# Tuning a minibinder for a Haloprofundus protein

The starting design is a largely helical, 64-residue minibinder that lays its first helix and the following loop against a halobacterial output domain-containing protein from Haloprofundus. All structures and shifts in binding described here are computed predictions rather than measurements.

Target sequence, possibly a single domain of the protein: MTPGPNAKTYECRKGERPSDTVVRAVADATTTDELSLPPLLDALDPDALDDLLRPFEANPTRGRVVEFHYAGVHVSAFADGRVVVQPH

Starting design: SKITKEEVEEYGRLLAKLLKKGNLLKNSLKGFYEFAEEYRKQNGMDEEEIEEIKEEALAEYYNQ

Predicted starting complex, target first:
Amino acid sequence: MTPGPNAKTYECRKGERPSDTVVRAVADATTTDELSLPPLLDALDPDALDDLLRPFEANPTRGRVVEFHYAGVHVSAFADGRVVVQPH
Amino acid sequence: SKITKEEVEEYGRLLAKLLKKGNLLKNSLKGFYEFAEEYRKQNGMDEEEIEEIKEEALAEYYNQ
């Protein structure tokens, strides 16, 4: 599925976990302070998200994606460190 | 590179945890099914064998 015209793409920073990138991306995309967002745990298990999207040593997780709703927006998190936010 | 049974099982287990707790879109399952299909092809496995592995890997989700 191709993101709509208002989709915003964020890349993980050095040392940043997928769960951290998601929260930062959504805060930026919705012009909201991170502390004002609902906890990511309300939407999904952040540790499981981080574990799923990190590279496996023997077989990289290239192509993996987790798509979910969080804080009223659609989020796609990729194993290559990208997070795409589709605000309404 | 060679996918292991352990990697398929861990992927499914982690995805099942996300499905139980989260607002995950069903499209997220597609990635797991493609990963499992690649494992099947690499090992010359028939479709019945891989279905059992996929079911067991996702067991936490389906046993609710």

Along the binder's first helix, Y11, L14 and L18 cover a mostly hydrophobic patch that includes target L44, A48, L49, L52 and V66. In the loop, binder K21 hydrogen bonds to the backbone of target L41, while binder N23 and L25 pair backbone to backbone with a target strand at H69 and E67. The binder's second helix begins with N27 and S28, both hydrogen bonded to target E67.

Each trial makes one change to the binder and is compared with the baseline, the best design up to that point.

## Trial 1: L24V

With L24V, predicted affinity is much higher. The original leucine in the binder's loop rests against target V66, whereas valine meets target L44 and F68, and binder K21 gains contact with target A43. The shorter, beta-branched side chain may fit this hydrophobic spot better and let the loop settle against the target. V24 enters the baseline.

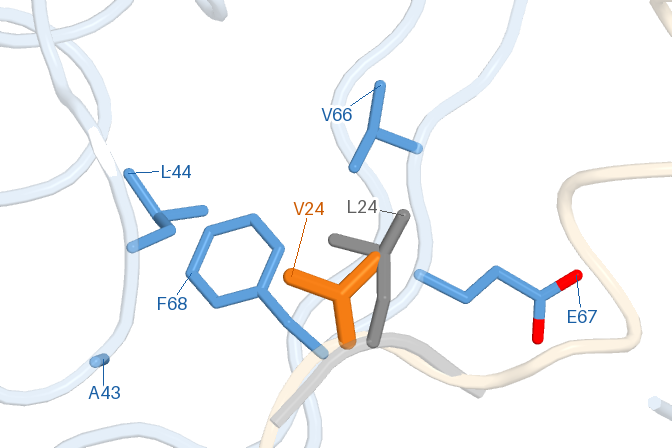
L24V, with the old side chain in gray, the new one in orange, and target A43, L44, V66, E67 and F68 in blue. Here and below, any dashes link polar atoms that lie close in one sampled model; only those that persist from model to model count as bonds in the text.

## Trial 2: E10R

E10R is predicted to be helpful. The glutamate on the first helix has no steady contact with the target. Arginine reaches the backbone of target D51 with a hydrogen bond and lies against target F56, which binder Y11 now touches too. Its length and hydrogen bond donors probably extend the interface, and a positive charge may also suit this acidic stretch of the target. The change is carried forward.

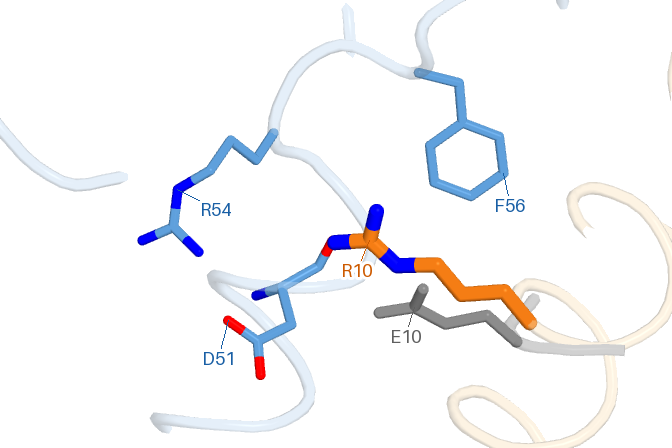
E10R beside target D51, R54 and F56.

## Trial 3: E9I

Predicted affinity is about the same after E9I. Although this position is also on the first helix, neither glutamate nor isoleucine makes a lasting contact with the target, so the added hydrophobic surface apparently has nothing to bind. The baseline keeps E9.

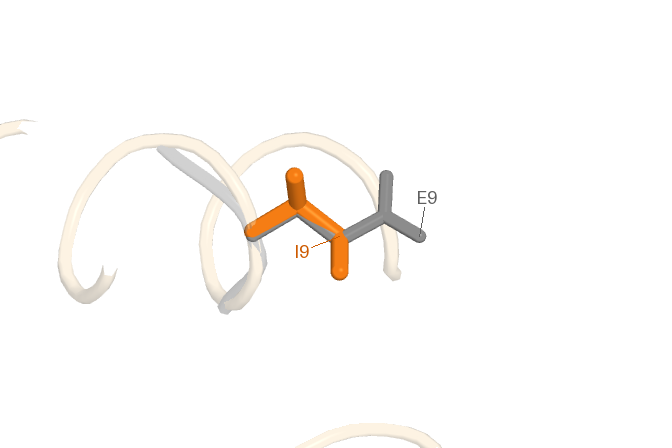
E9I, with no target residue near enough to be drawn.

## Trial 4: E38I

E38I is predicted to be harmless. On the second helix, glutamate forms a salt bridge with target R62, while isoleucine simply leans on that arginine. Binder L18 also loses touch with target D45. The new packing may offset the lost charge pair, or the salt bridge may be worth little, as is common near solvent. E38 stays.

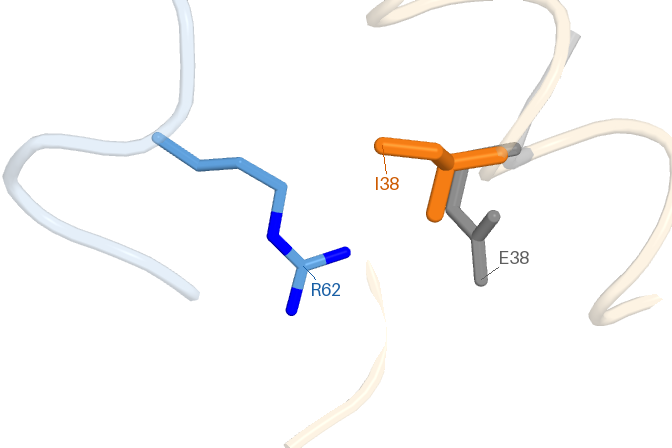
E38I next to target R62.

## Trial 5: L18K

L18K makes predicted affinity far lower. Leucine sits in the middle of the hydrophobic patch, among target L44, D45, A48, L49 and V66. With lysine, the binder cannot be placed on the target with confidence, so there are no new contacts to compare. A likely cause is the cost of burying a charge among mostly nonpolar side chains. The baseline retains L18.

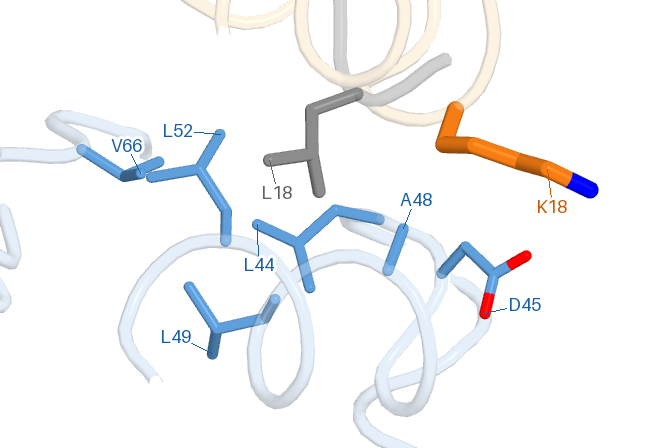
L18K among target L44, D45, A48, L49, L52 and V66.

## Trial 6: N23E

N23E leaves predicted affinity essentially unchanged. Both loop residues touch target A43 and pair with the backbone of target H69 through their own backbone. Glutamate gives up asparagine's additional hydrogen bond to that backbone, while binder N27 gains packing against target E67. The main-chain pairing survives, which may explain the tolerance. The change is not kept.

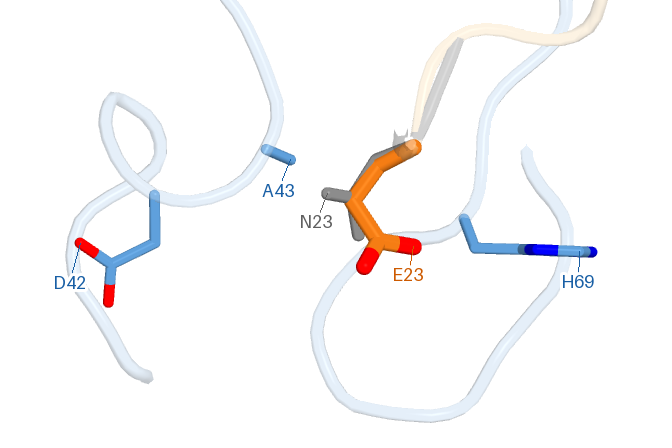
N23E near target D42, A43 and H69.

## Trial 7: L25F

The prediction for L25F is neutral. Phenylalanine preserves the loop's backbone hydrogen bond with target E67 and its contacts with target E67 and H69. It also reaches target F68 and H74, and binder V24 picks up target V66. In exchange, binder L18 loses target D45, and the side chain of binder N23 loses its hydrogen bond to target H69. These gains and losses may cancel, and L25 remains.

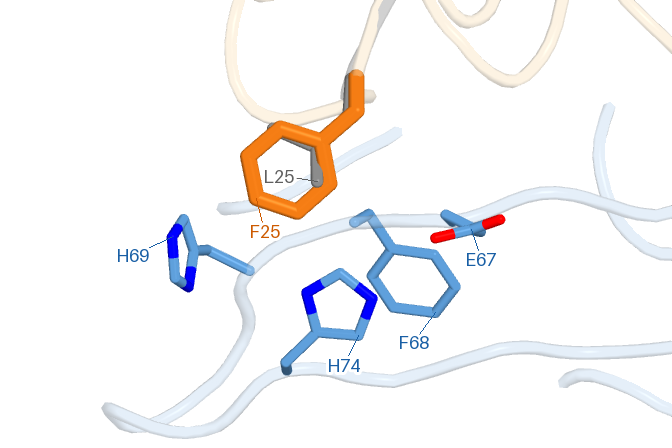
L25F against target E67, F68, H69 and H74.

## Trial 8: N27S

Predicted affinity is higher with N27S. In the current baseline, this asparagine at the start of the second helix only grazes target E67, whereas serine makes a hydrogen bond to it. The short side chain seems to put its hydroxyl at a suitable distance from the carboxylate. S27 joins V24 and R10 in the baseline.

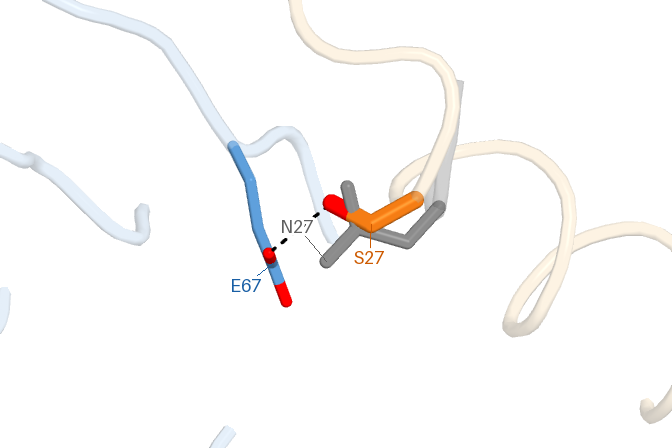
N27S alongside target E67.

## Trial 9: K2H

K2H has little effect on predicted affinity. This residue in the binder's N-terminal tail hydrogen bonds to target N59 through its backbone, which histidine can do as well as lysine. Elsewhere, binder S1 gains a hydrogen bond to target R62, and binder Y11 loses one to the backbone of target G63, perhaps an even trade. The baseline keeps K2.

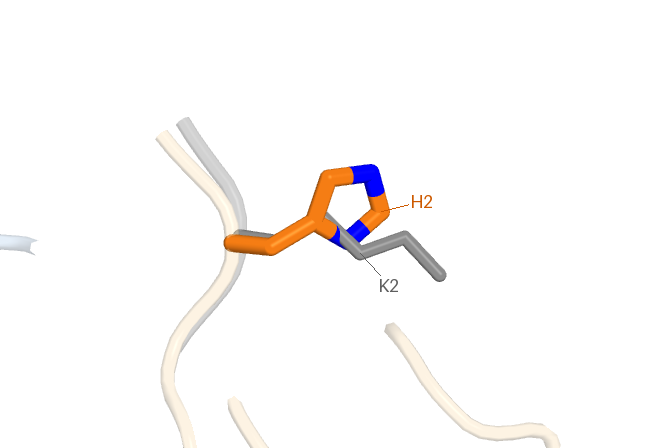
K2H, with no target residue close enough to show.

## Trial 10: L18I

L18I is predicted to be very harmful. Isoleucine still touches target L44, A48 and V66, but it trades target L49 for L52. That small shift does not by itself explain so large a drop. Since the two side chains match in size and are both hydrophobic, shape is the likely issue: isoleucine branches closer to the backbone and may fit the patch poorly from this helix. Leucine stays.

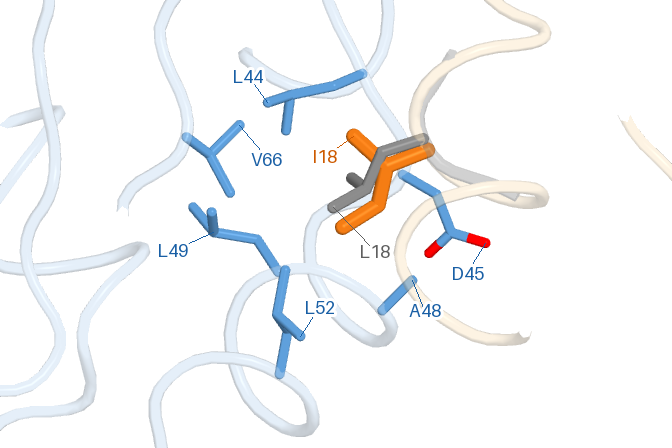
L18I surrounded by target L44, D45, A48, L49, L52 and V66.

## Trial 11: I3Y

With I3Y, predicted affinity holds about level. Isoleucine in the tail lies against target R62, while tyrosine lies against target N59, and binder S1 loses its hydrogen bond to that asparagine. The tail appears able to exchange one surface contact for another at little cost. I3 is retained.

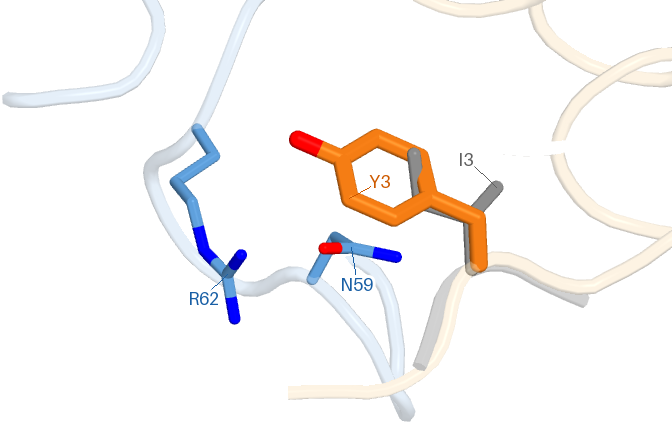
I3Y with target N59 and R62.

## Trial 12: E7N

E7N is predicted to be harmless. Glutamate, early in the first helix, touches target F56, A58 and N59 and hydrogen bonds to the latter two. Asparagine keeps only the contact with target F56. Hydrogen bonds also disappear from binder S1 to target N59, from binder R10 to target D51, and from binder Y11 to target G63. The contacts do not explain why these losses matter so little. The baseline keeps E7.

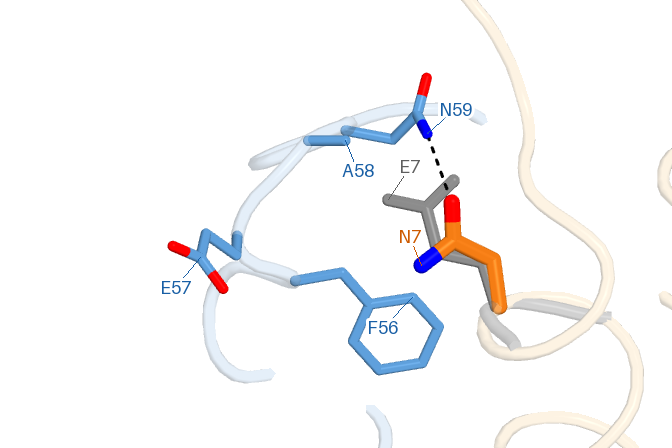
E7N facing target F56, E57, A58 and N59.

## Trial 13: K2T

Predicted affinity hardly moves with K2T. Threonine maintains the tail's backbone hydrogen bond to target N59, although binder Y11 loses its bond to the backbone of target G63. Neither that lost bond nor the lysine's charge seems essential. The change is set aside.

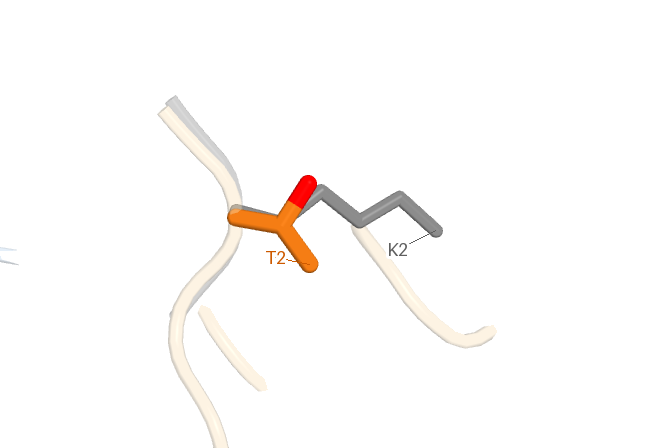
K2T, with no target residue within drawing range.

## Trial 14: K2A

K2A comes out neutral in the prediction. Even alanine holds the backbone hydrogen bond to target N59. With lysine, histidine, threonine and alanine all faring alike, any contribution from this position probably comes from its main chain. K2 stays in the baseline.

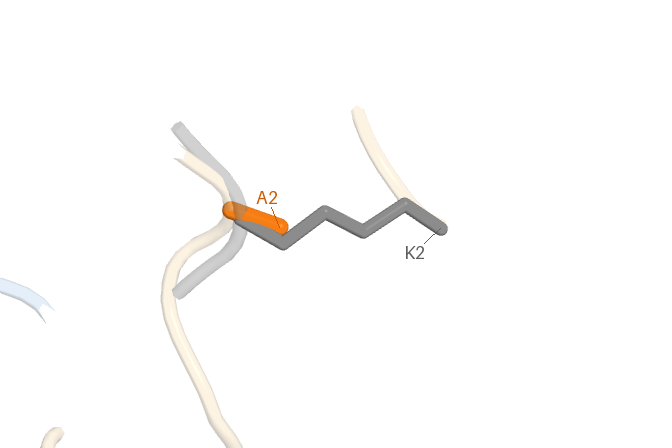
K2A, with no target residue near enough to appear.

## Trial 15: N23M

N23M gives about the same predicted affinity as the baseline. Methionine keeps the contact with target A43 and the backbone pairing with target H69, and it also rests against that histidine, to no evident benefit. As with glutamate here, the backbone seems to matter more than the side chain. N23 remains.

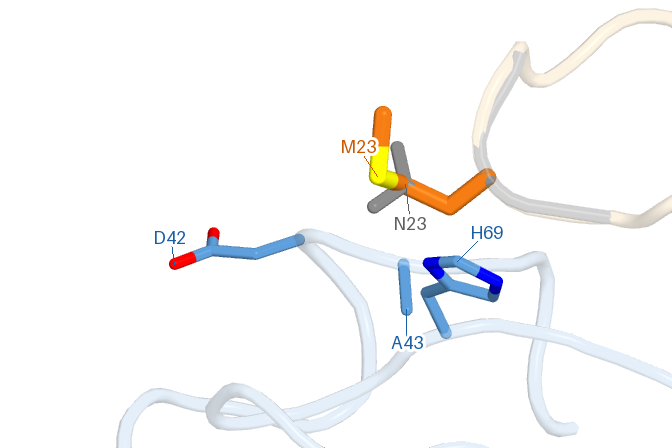
N23M beside target D42, A43 and H69.

## Trial 16: Y11W

Y11W is predicted to be neither helpful nor harmful. Both aromatic rings lie against target L52, F56 and R64. Tryptophan loses tyrosine's hydrogen bonds to the backbone of target G63 and V65, but packs against G63 instead. Binder V24 gains contact with target V66, and binder S1 loses its hydrogen bond to target N59. The larger ring may make up for the missing polar contacts. The baseline keeps Y11.

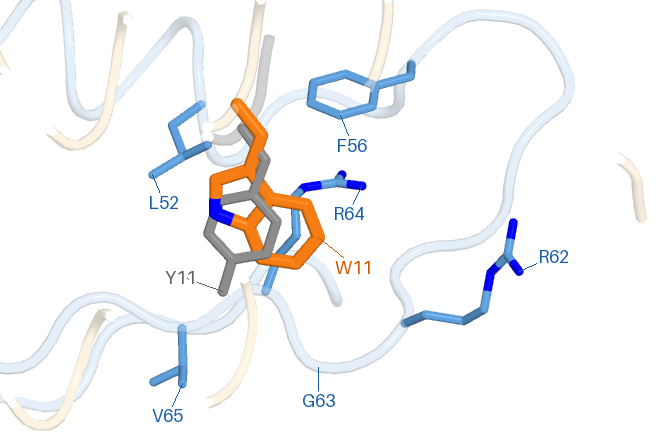
Y11W among target L52, F56, R62, G63, R64 and V65.

## The final design

The best design in the series combines L24V + E10R + N27S. Its predicted affinity is much higher than that of the starting design, and its interface is modelled with confidence.

Final sequence: SKITKEEVERYGRLLAKLLKKGNVLKSSLKGFYEFAEEYRKQNGMDEEEIEEIKEEALAEYYNQ

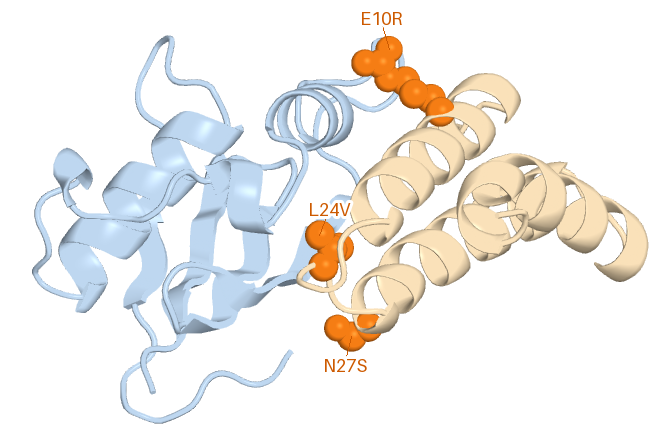
The whole final complex, with the target in pale blue, the binder in pale orange, and the side chains that differ from the start as orange spheres.

## What this target wants from a binder

The predictions favor a closely fitted hydrophobic center. Binder position 18 does best as leucine, set against target L44, A48, L49 and V66, and binder position 24 does much better as valine than as leucine, meeting target L44 and F68. Binder L14 lies on the same patch, though it is not varied here. At binder position 11, tyrosine and tryptophan serve about equally against target L52, F56 and R64.

Around that center, the predictions favor polar side chains with suitable reach: a long arginine at binder position 10 for the backbone of target D51 and the ring of target F56, and a short serine at binder position 27 for target E67. Binder positions 23 and 25 pair with the target strand through their backbones and tolerate the substitutions tried, as does position 2, whose backbone meets target N59.

The changes to avoid, according to the predictions, are lysine and even the closely related isoleucine at binder position 18. Little is predicted to come from larger side chains at binder positions 3, 11, 23 and 25, or from isoleucine at positions 9 and 38. On this surface, fit appears to matter more than added bulk.